# A nanobody against a Moraxella ArsR/SmtB family transcription factor

Target, an ArsR/SmtB family transcription factor from an unclassified Moraxella: MPKQTLYLLKECIPLFTVLADENRHKILYLLWENGKMNVNEITEKVHLSRPAVSHHLKIMLQANTVSVEQIGKERFYSIAMHDEIEKLKQLVYAMEHHCQSNQS

Starting nanobody, numbered sequentially along the chain: QVQLVESGGGLVQAGGSLRLSCAASGSISNIFSMGWYRQAPGKQREVVATSYIDGSTYYADSVKGRFTISRDNDKNTVDLQMNNLKPEDTADYYCRAAAIDEDGYIQYYWGQGTQVTVSS

Modelled complex:
Amino acid sequence: MPKQTLYLLKECIPLFTVLADENRHKILYLLWENGKMNVNEITEKVHLSRPAVSHHLKIMLQANTVSVEQIGKERFYSIAMHDEIEKLKQLVYAMEHHCQSNQS
Amino acid sequence: QVQLVESGGGLVQAGGSLRLSCAASGSISNIFSMGWYRQAPGKQREVVATSYIDGSTYYADSVKGRFTISRDNDKNTVDLQMNNLKPEDTADYYCRAAAIDEDGYIQYYWGQGTQVTVSS
């Protein structure tokens, strides 16, 4: 695999890690549907404990897939995946060109 | 050594229009996107619009139908036409270019920002 493609793959690993967990799929769906939500609001709608929800949100925040905003005493999370999706687009583009070069 | 330079910001009344421009001061190889981000006081920087090398575009939901991004690949410039401006659009606006260097690393180039203030 070319050096460029391998680097792009590594840049996408945090996104893939977030997407590899079914509970984070449920959290992502809630955020897409409802916009910003705090931990309590998310916990009410998933079958997880509040500490488990908070743990998932920390992983998602560290992977730059959500953002957080303080409003009063509460922290609200929302989808913020644009830059990570941009990296994924470049990985796909690089893989397509590598595959096309190798098939002739 | 590459610098991005924004222009076109200012004060405008609600319902008005502004056009932001961004130009690179040097050569950037392998640009795959150029776009605009904004940051209002007390908020995180957020994407506004992105133009990709394949001609596709992205717009944040809050600006769809009001803002238009255009790119001139020959001049390495990107413009943001902002129509029907609202007070909620008040922010510092930053140009960004994203490129892949010869070693395969992603390189980001940011401008210094231009202030847009929309009064009611």
């Amino acid at each position: 695999m070319p050096k460029q493609t391998l680097y792009l793959l590594k840049e996408c690993i945090p996104l893939f890690t977030v997407l590899a967990d079914e509970n984070r799929h449920k959290i992502l769906y809630l955020l897409w549907e409802n916009g910003k939500m705090n931990v309590n609001e998310i916990t009410e709608k998933v079958h997880l404990s509040r500490p488990a929800v908070s743990h998932h949100l920390k992983i998602m925040l560290q992977a730059n897939t959500v953002s957080v905003e303080q409003i009063g005493k509460e922290r609200f999370y929302s989808i913020a995946m644009h830059d990570e999706i941009e990296k994924l687009k470049q990985l796909v583009y690089a893989m397509e060109h590598h595959c096309q070069s190798n098939q002739s | 050594q590459v610098q991005l330079v924004e222009s076109g910001g200012g004060l405008v009344q609600a319902g008005g229009s502004l056009r932001l421009s961004c130009a690179a001061s040097g050569s950037i190889s392998n640009i795959f996107s150029m776009g605009w981000y904004r940051q209002a006081p007390g908020k995180q920087r957020e994407v506004v619009a992105t133009s990709y090398i394949d001609g596709s575009t992205y717009y944040a939901d809050s600006v769809k139908g009001r803002f238009t991004i255009s790119r001139d690949n020959d001049k390495n410039t990107v413009d943001l036409q902002m129509n029907n401006l609202k007070p909620e659009d008040t922010a510092d606006y930053y140009c960004r270019a994203a490129a892949i260097d010869e070693d395969g690393y992603i390189q980001y180039y940011w401008g210094q920002g231009t202030q847009v203030t929309v009064s009611s």

Nothing was measured in the laboratory: all structures and effects on binding are computed predictions.

## Charged positions in and around CDR3

S56D/R96D/D103S was a far poorer predicted binder than the starting design, which served as the first reference. In CDR3, R96 had formed salt bridges with target D83 and E86, and D103 with target K3, while S56 in CDR2 only grazed target K89. The variant could not be placed reliably, plausibly because D96 would face like charges.

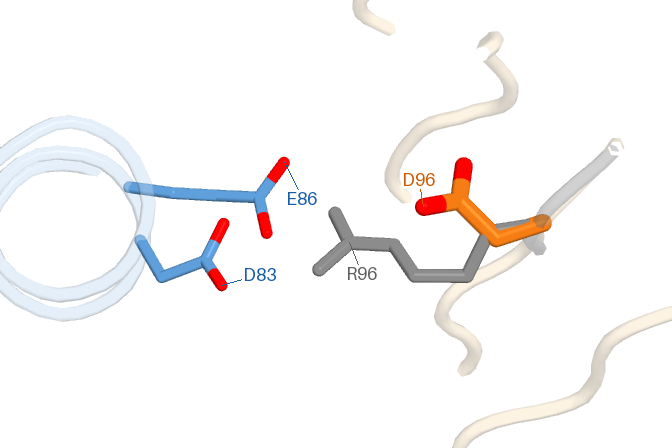
R96D overlaid on the reference pose near target D83 and E86, with the old side chain gray, the new one orange and target residues blue. In every panel, a dashed line is a polar contact in that particular model; the text follows the consensus of the predictions, so the two can differ.

R96D/D103G/Y108F was also predicted to weaken binding greatly, and gave no dependable pose. Y108 had only brushed target E86 and K87. The likelier cause was again the reversed charge at binder position 96 and the missing acid at 103, though these were not separated.

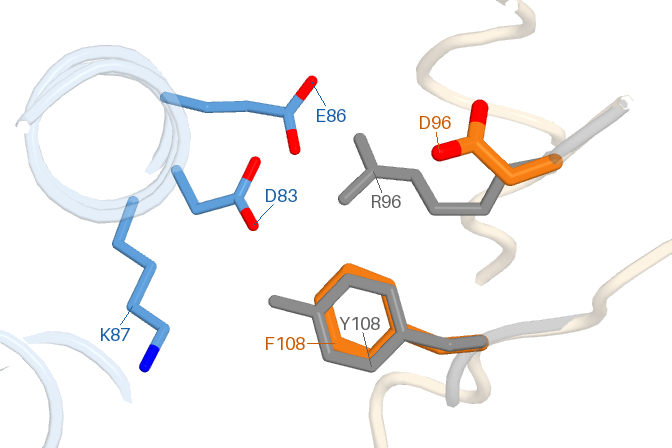
Y108F and R96D overlaid on the reference pose, with target D83, E86 and K87.

With G104E/Y108K, the modelled interaction got much weaker and its geometry became uncertain. G104 had made only slight contact with target Q4 and Y7. Glutamate may have restricted a loop that relied on glycine's flexibility, or K108 may have been repelled by target K87.

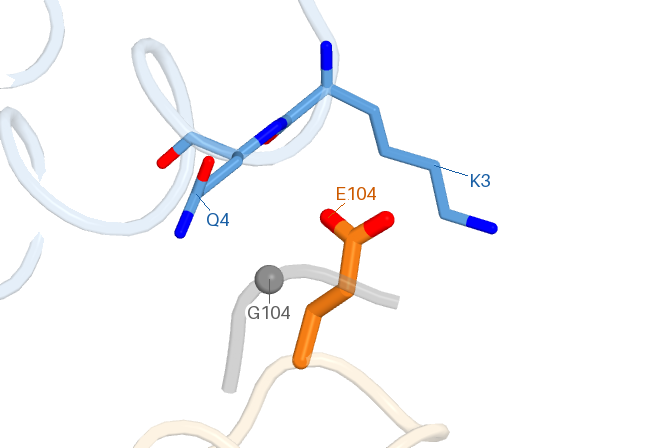
G104E beside target K3 and Q4.

## Hydrophobic contacts and the CDR3 loop

F32N/I100M/I106Q was expected to reduce affinity sharply, and no convincing complex emerged. F32 in CDR1 had rested against target E86 and Q90, I100 against target Q4, L8 and Q90, and I106 against target L8, E11 and K87. Polar amides at binder positions 32 and 106 probably replaced that nonpolar packing poorly.

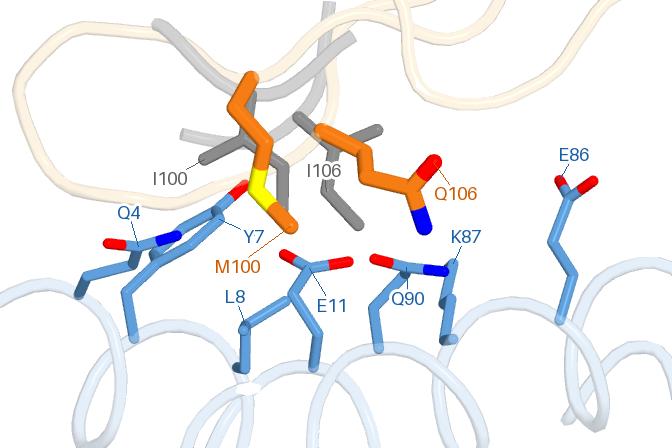
I106Q and I100M overlaid on the reference pose, with target Q4, L8, E11, K87 and Q90.

Y52L/Y58R/I106F made a much poorer predicted binder, with no trustworthy placement. In CDR2, Y52 had hydrogen-bonded to target H82 and lain against E86 and K89, and Y58 had also touched that histidine. Leucine cannot supply the hydrogen bond, and F106 may have been too bulky beside target L8.

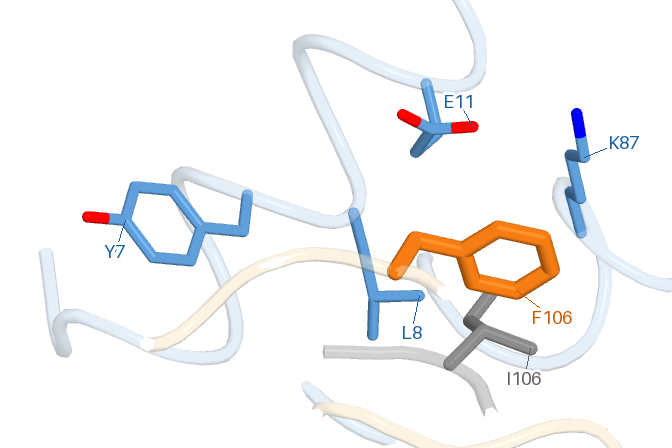
I106F with target Y7, L8, E11 and K87.

For A99F/D103E/Q107R, the modelled interaction got weaker. Binder positions 99 and 107 had no lasting target contact before or after, and E103 lost the salt bridge D103 had made with target K3. That loss may have mattered, but so may changes in loop shape from the other substitutions.

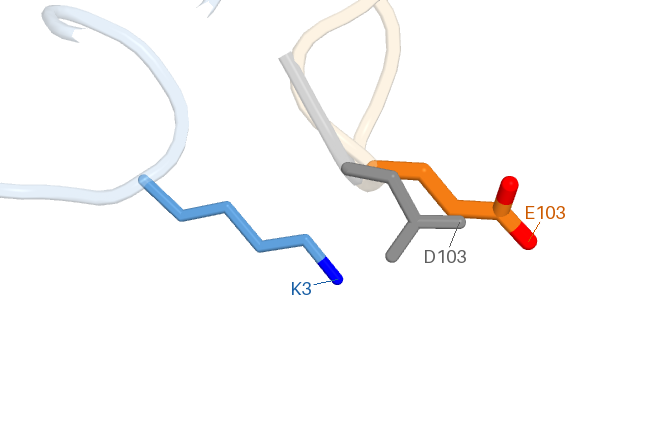
D103E and target K3.

I100F/E102D was predicted to strengthen binding and became the reference. Binder position 100 left target Q4, L8 and Q90 to lie against Y93 and A94, while position 102 stayed out of steady contact. F32 exchanged target E86 for K89 and Y93, and the D103 backbone gained a hydrogen bond to target Q4. Gathering aromatic rings around target Y93 plausibly outweighed the loss of R96's salt bridge to target D83 and T50's packing against target H82, although a contribution from E102D could not be excluded.

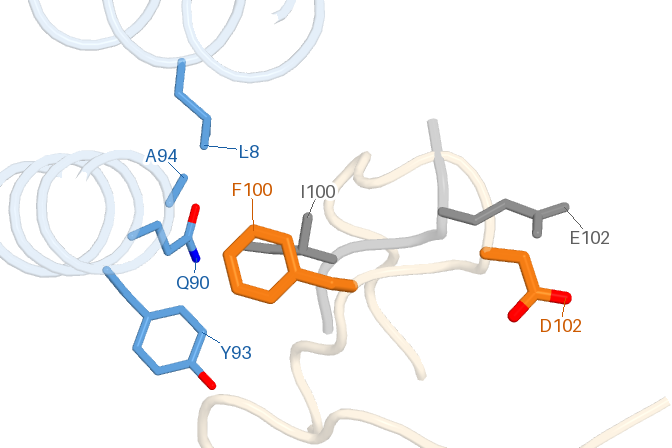
I100F and E102D, with the earlier binder overlaid on the new pose, near target L8, Q90, Y93 and A94.

## Contacts with target Q4, Q90 and Y93

F32Y/I106S was predicted to weaken binding greatly. The pose shifted, and Y32 met target E86 and Q90 where F32 had covered K89, Q90 and Y93. S106 hydrogen-bonded to target E11 in place of isoleucine's contact with Q90, and R96 regained target D83. These polar gains apparently could not offset the losses: F100 left target Y93 for L8, and the hydrogen bonds from Y52 to target H82 and from D103 to target Q4 disappeared.

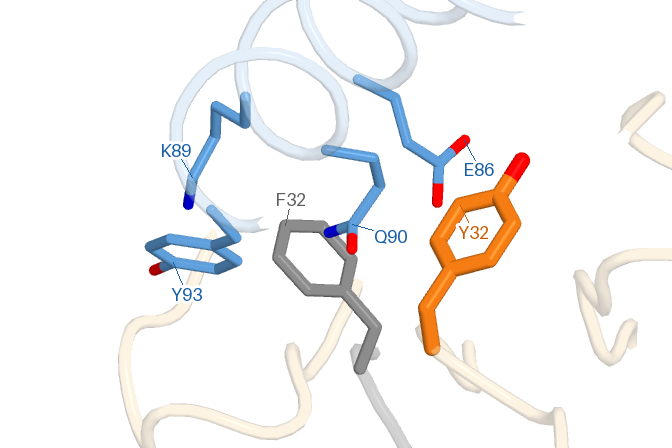
F32Y with target E86, K89, Q90 and Y93.

G104N/Y105F gave a poorer predicted binder. N104 pressed against target Q4, which glycine had only skimmed, while F105 kept tyrosine's contact with target Y7 but not with Q4. The backbone hydrogen bond from D103 to target Q4 also broke, suggesting that the loop had been nudged out of position.

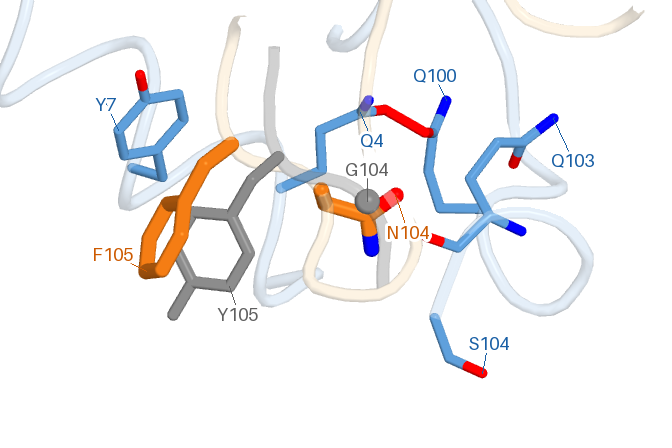
Y105F and G104N, with the earlier binder overlaid on the new pose, near target Q4 and Y7.

With G104A/I106S, the modelled interaction got far weaker. A104 contacted target K3 and Q4, F100 reached target Q4, and S106 hydrogen-bonded to target Q90 instead of packing against it. However, D103 and Y105 both lost target Q4, and Y52 lost its hydrogen bond to target H82. Even a methyl group at binder position 104 may disturb the loop, though I106S could equally have been responsible.

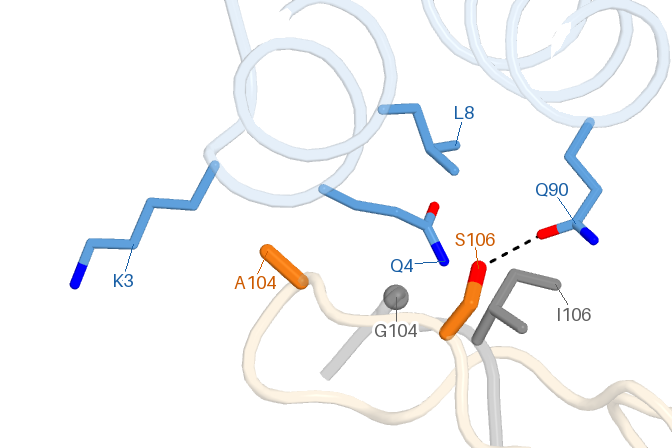
I106S and G104A with target K3, Q4, L8 and Q90.

Y58D/A98P was expected to reduce affinity substantially. D58 gave up tyrosine's contact with target H82, and P98 settled against target E86, which alanine had scarcely reached. In the shifted pose, Y37 and T50 made new contacts with target H82 and S33 with target E86, but Y52 lost its hydrogen bond and F32 left target K89 and Y93. The new contacts seemed a poor trade for the aromatic ones.

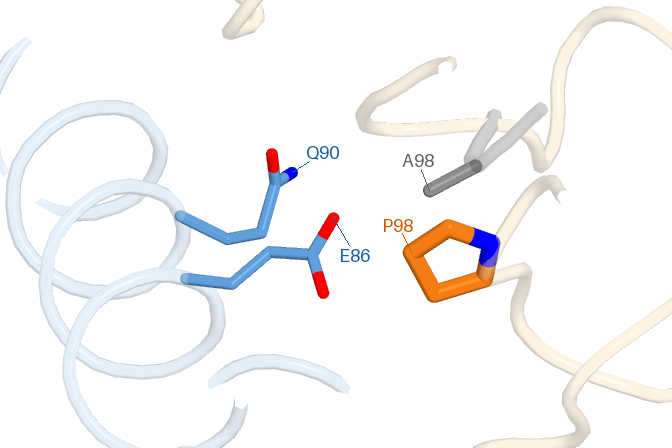
A98P beside target E86 and Q90.

R96L/Y108P proved a far poorer predicted binder and could not be positioned with confidence. In the reference, R96 formed a salt bridge with target E86 and Y108 a hydrogen bond with target Q90. Neither new side chain can make such bonds, and proline may also have distorted the end of CDR3.

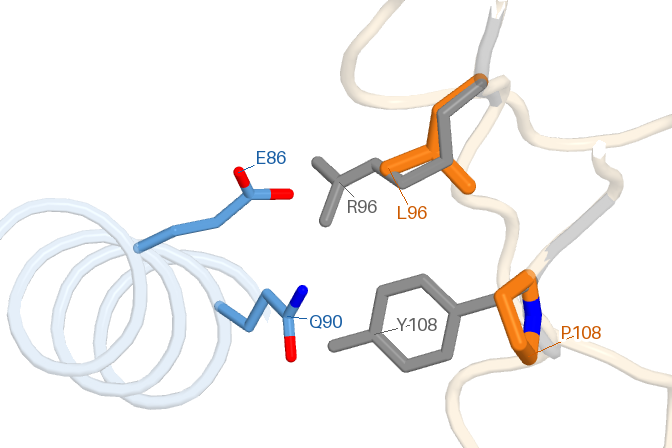
Y108P and R96L overlaid on the reference pose, with target E86 and Q90.

## CDR3 beside target Q4 and L8

N30R/D103E/I106V was expected to enhance affinity and became the reference. Position 30 in CDR1 had no persistent target contact either way. E103 kept the hydrogen bond to target Q4, which uses the backbone and so need not depend on side-chain length. V106 retained target Q90 and added L8, so a smaller branched hydrophobe may fit better here, although no variant tested it alone.

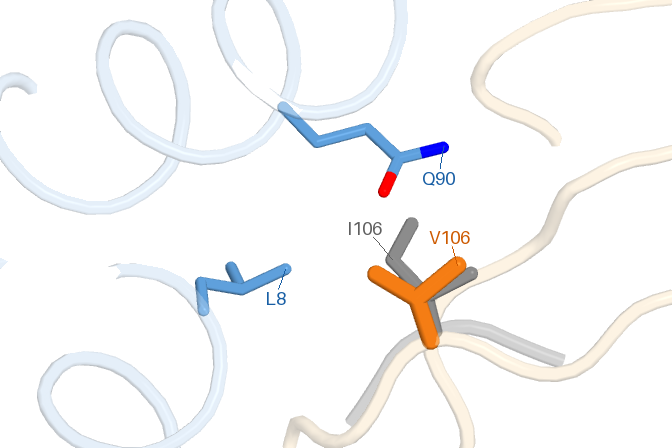
I106V with target L8 and Q90.

F100M/E103N was predicted to weaken binding severely. M100 turned to target Q4 instead of Y93, N103 lost the backbone hydrogen bond to Q4, and V106 came away from target L8. A flexible methionine probably anchored the loop less well than a flat ring, and removing the negative charge near target K3 may have added to the cost.

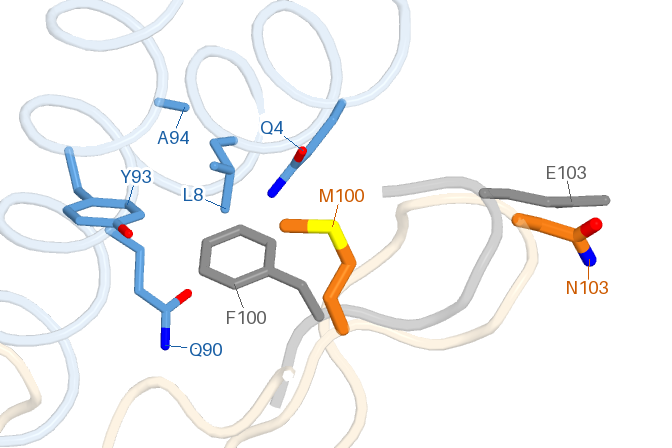
F100M and E103N with target Q4, L8, Q90, Y93 and A94.

## CDR1, CDR2 and the surface from target H82 to Y93

F32L/T50A/Y105V made the modelled interaction much weaker, leaving no credible pose. It removed the F32 ring from target K89, Q90 and Y93, the T50 hydroxyl that bonded to target H82, and the Y105 ring from target Q4 and Y7. The smaller side chains presumably left gaps across the interface.

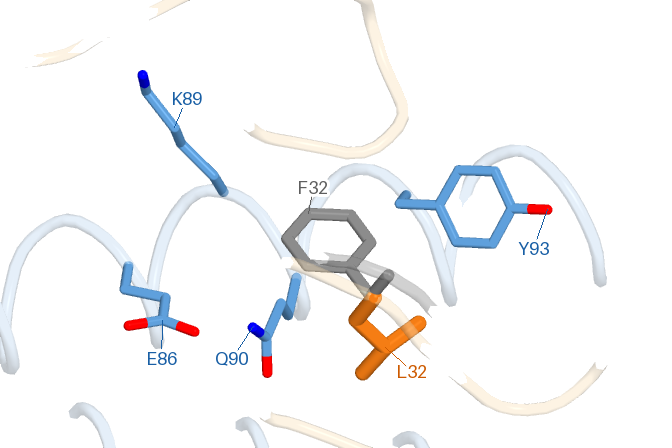
F32L with target E86, K89, Q90 and Y93.

Y52V/I53V/Y105R was a much poorer predicted binder. V52 could not bond to target H82 and only skimmed E86 and Q90, V53 lost isoleucine's contact with target Y93, and R105 kept target Y7 but not Q4. The binder shifted, gaining polar contacts from Q44, T50 and R96 to the target V68 backbone, E86 and D83, respectively. F32 and F100 both left target Y93, again suggesting that new polar bonds did not replace this cluster.

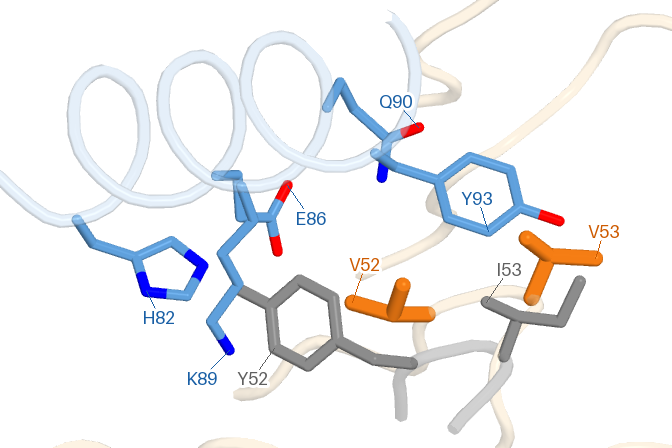
Y52V and I53V with target H82, E86, K89, Q90 and Y93.

For F32L/Y52I/F100I, affinity was expected to fall steeply, and the complex was too uncertain to read. F32 and F100 had both met target Y93, and Y52 had bonded to target H82. Aliphatic side chains kept these positions hydrophobic but lacked the flat faces and the hydroxyl that those contacts probably needed.

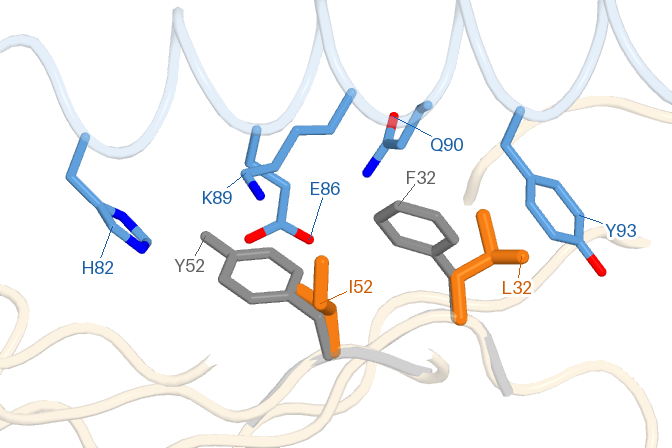
F32L and Y52I overlaid on the reference pose, with target H82, E86, K89, Q90 and Y93.

T50H/Y58F/R96Q was predicted to weaken binding greatly and yielded no reliable arrangement. T50 and Y58 had both contacted target H82, which the larger H50 may have crowded. Q96 also lacked the charge for the salt bridge to target E86.

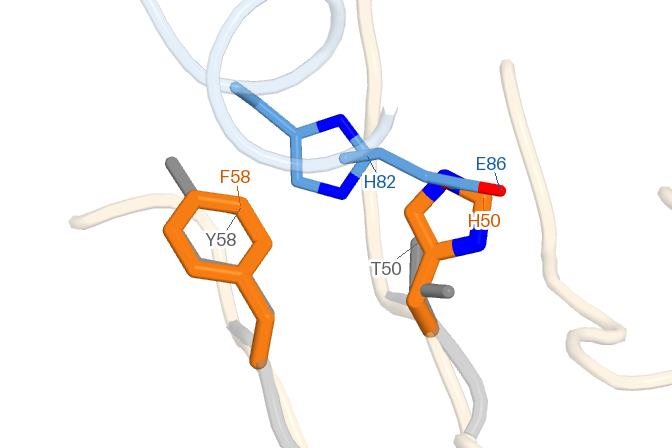
T50H and Y58F overlaid on the reference pose, with target H82 and E86.

## What the target wants from a binder

The best design carried N30R/I100F/E102D/D103E/I106V. It was a far better predicted binder than the start, with moderate confidence in its modelled interface.

Final sequence: QVQLVESGGGLVQAGGSLRLSCAASGSISRIFSMGWYRQAPGKQREVVATSYIDGSTYYADSVKGRFTISRDNDKNTVDLQMNNLKPEDTADYYCRAAAFDDEGYVQYYWGQGTQVTVSS

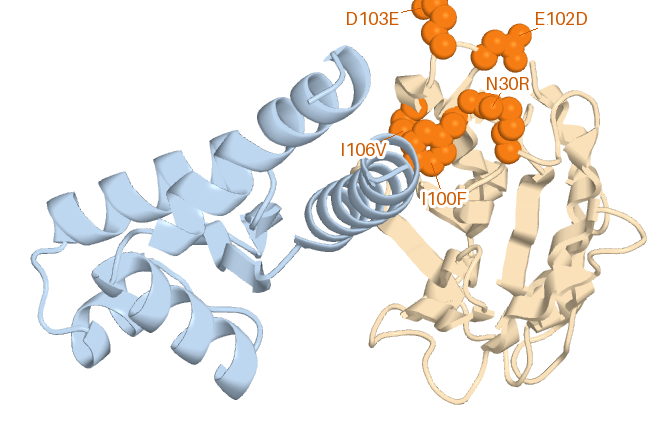
The final complex, with the target pale blue, the binder pale orange and side chains that differ from the start as orange spheres.

Substitutions were always made together, so preferences at single positions remain inferences. The predictions favor phenylalanine at binder positions 32 and 100, joining I53 around target Y93. At target H82, they favor hydrogen bonds from T50 and Y52, supported by nonpolar contact from V47 and Y58. The target's acids suit a positive R96 and the hydroxyl of S33 at E86, and the hydroxyl of Y37 at D83.

Along the rest of CDR3, the predictions favor an acidic residue at 103 with its backbone bonded to target Q4, glycine at 104, and Y105 against target Q4 and Y7. A small branched hydrophobe at 106 spans target L8 and Q90, and Y108 hydrogen-bonds to that same glutamine.

The predictions argue against removing the charge at binder position 96, adding a side chain at 104, making 106 polar or bulky, or trading the interface aromatics for aliphatic residues. New polar contacts did not compensate in the models when the binder slid off target Y93 or lost Y52's bond to target H82.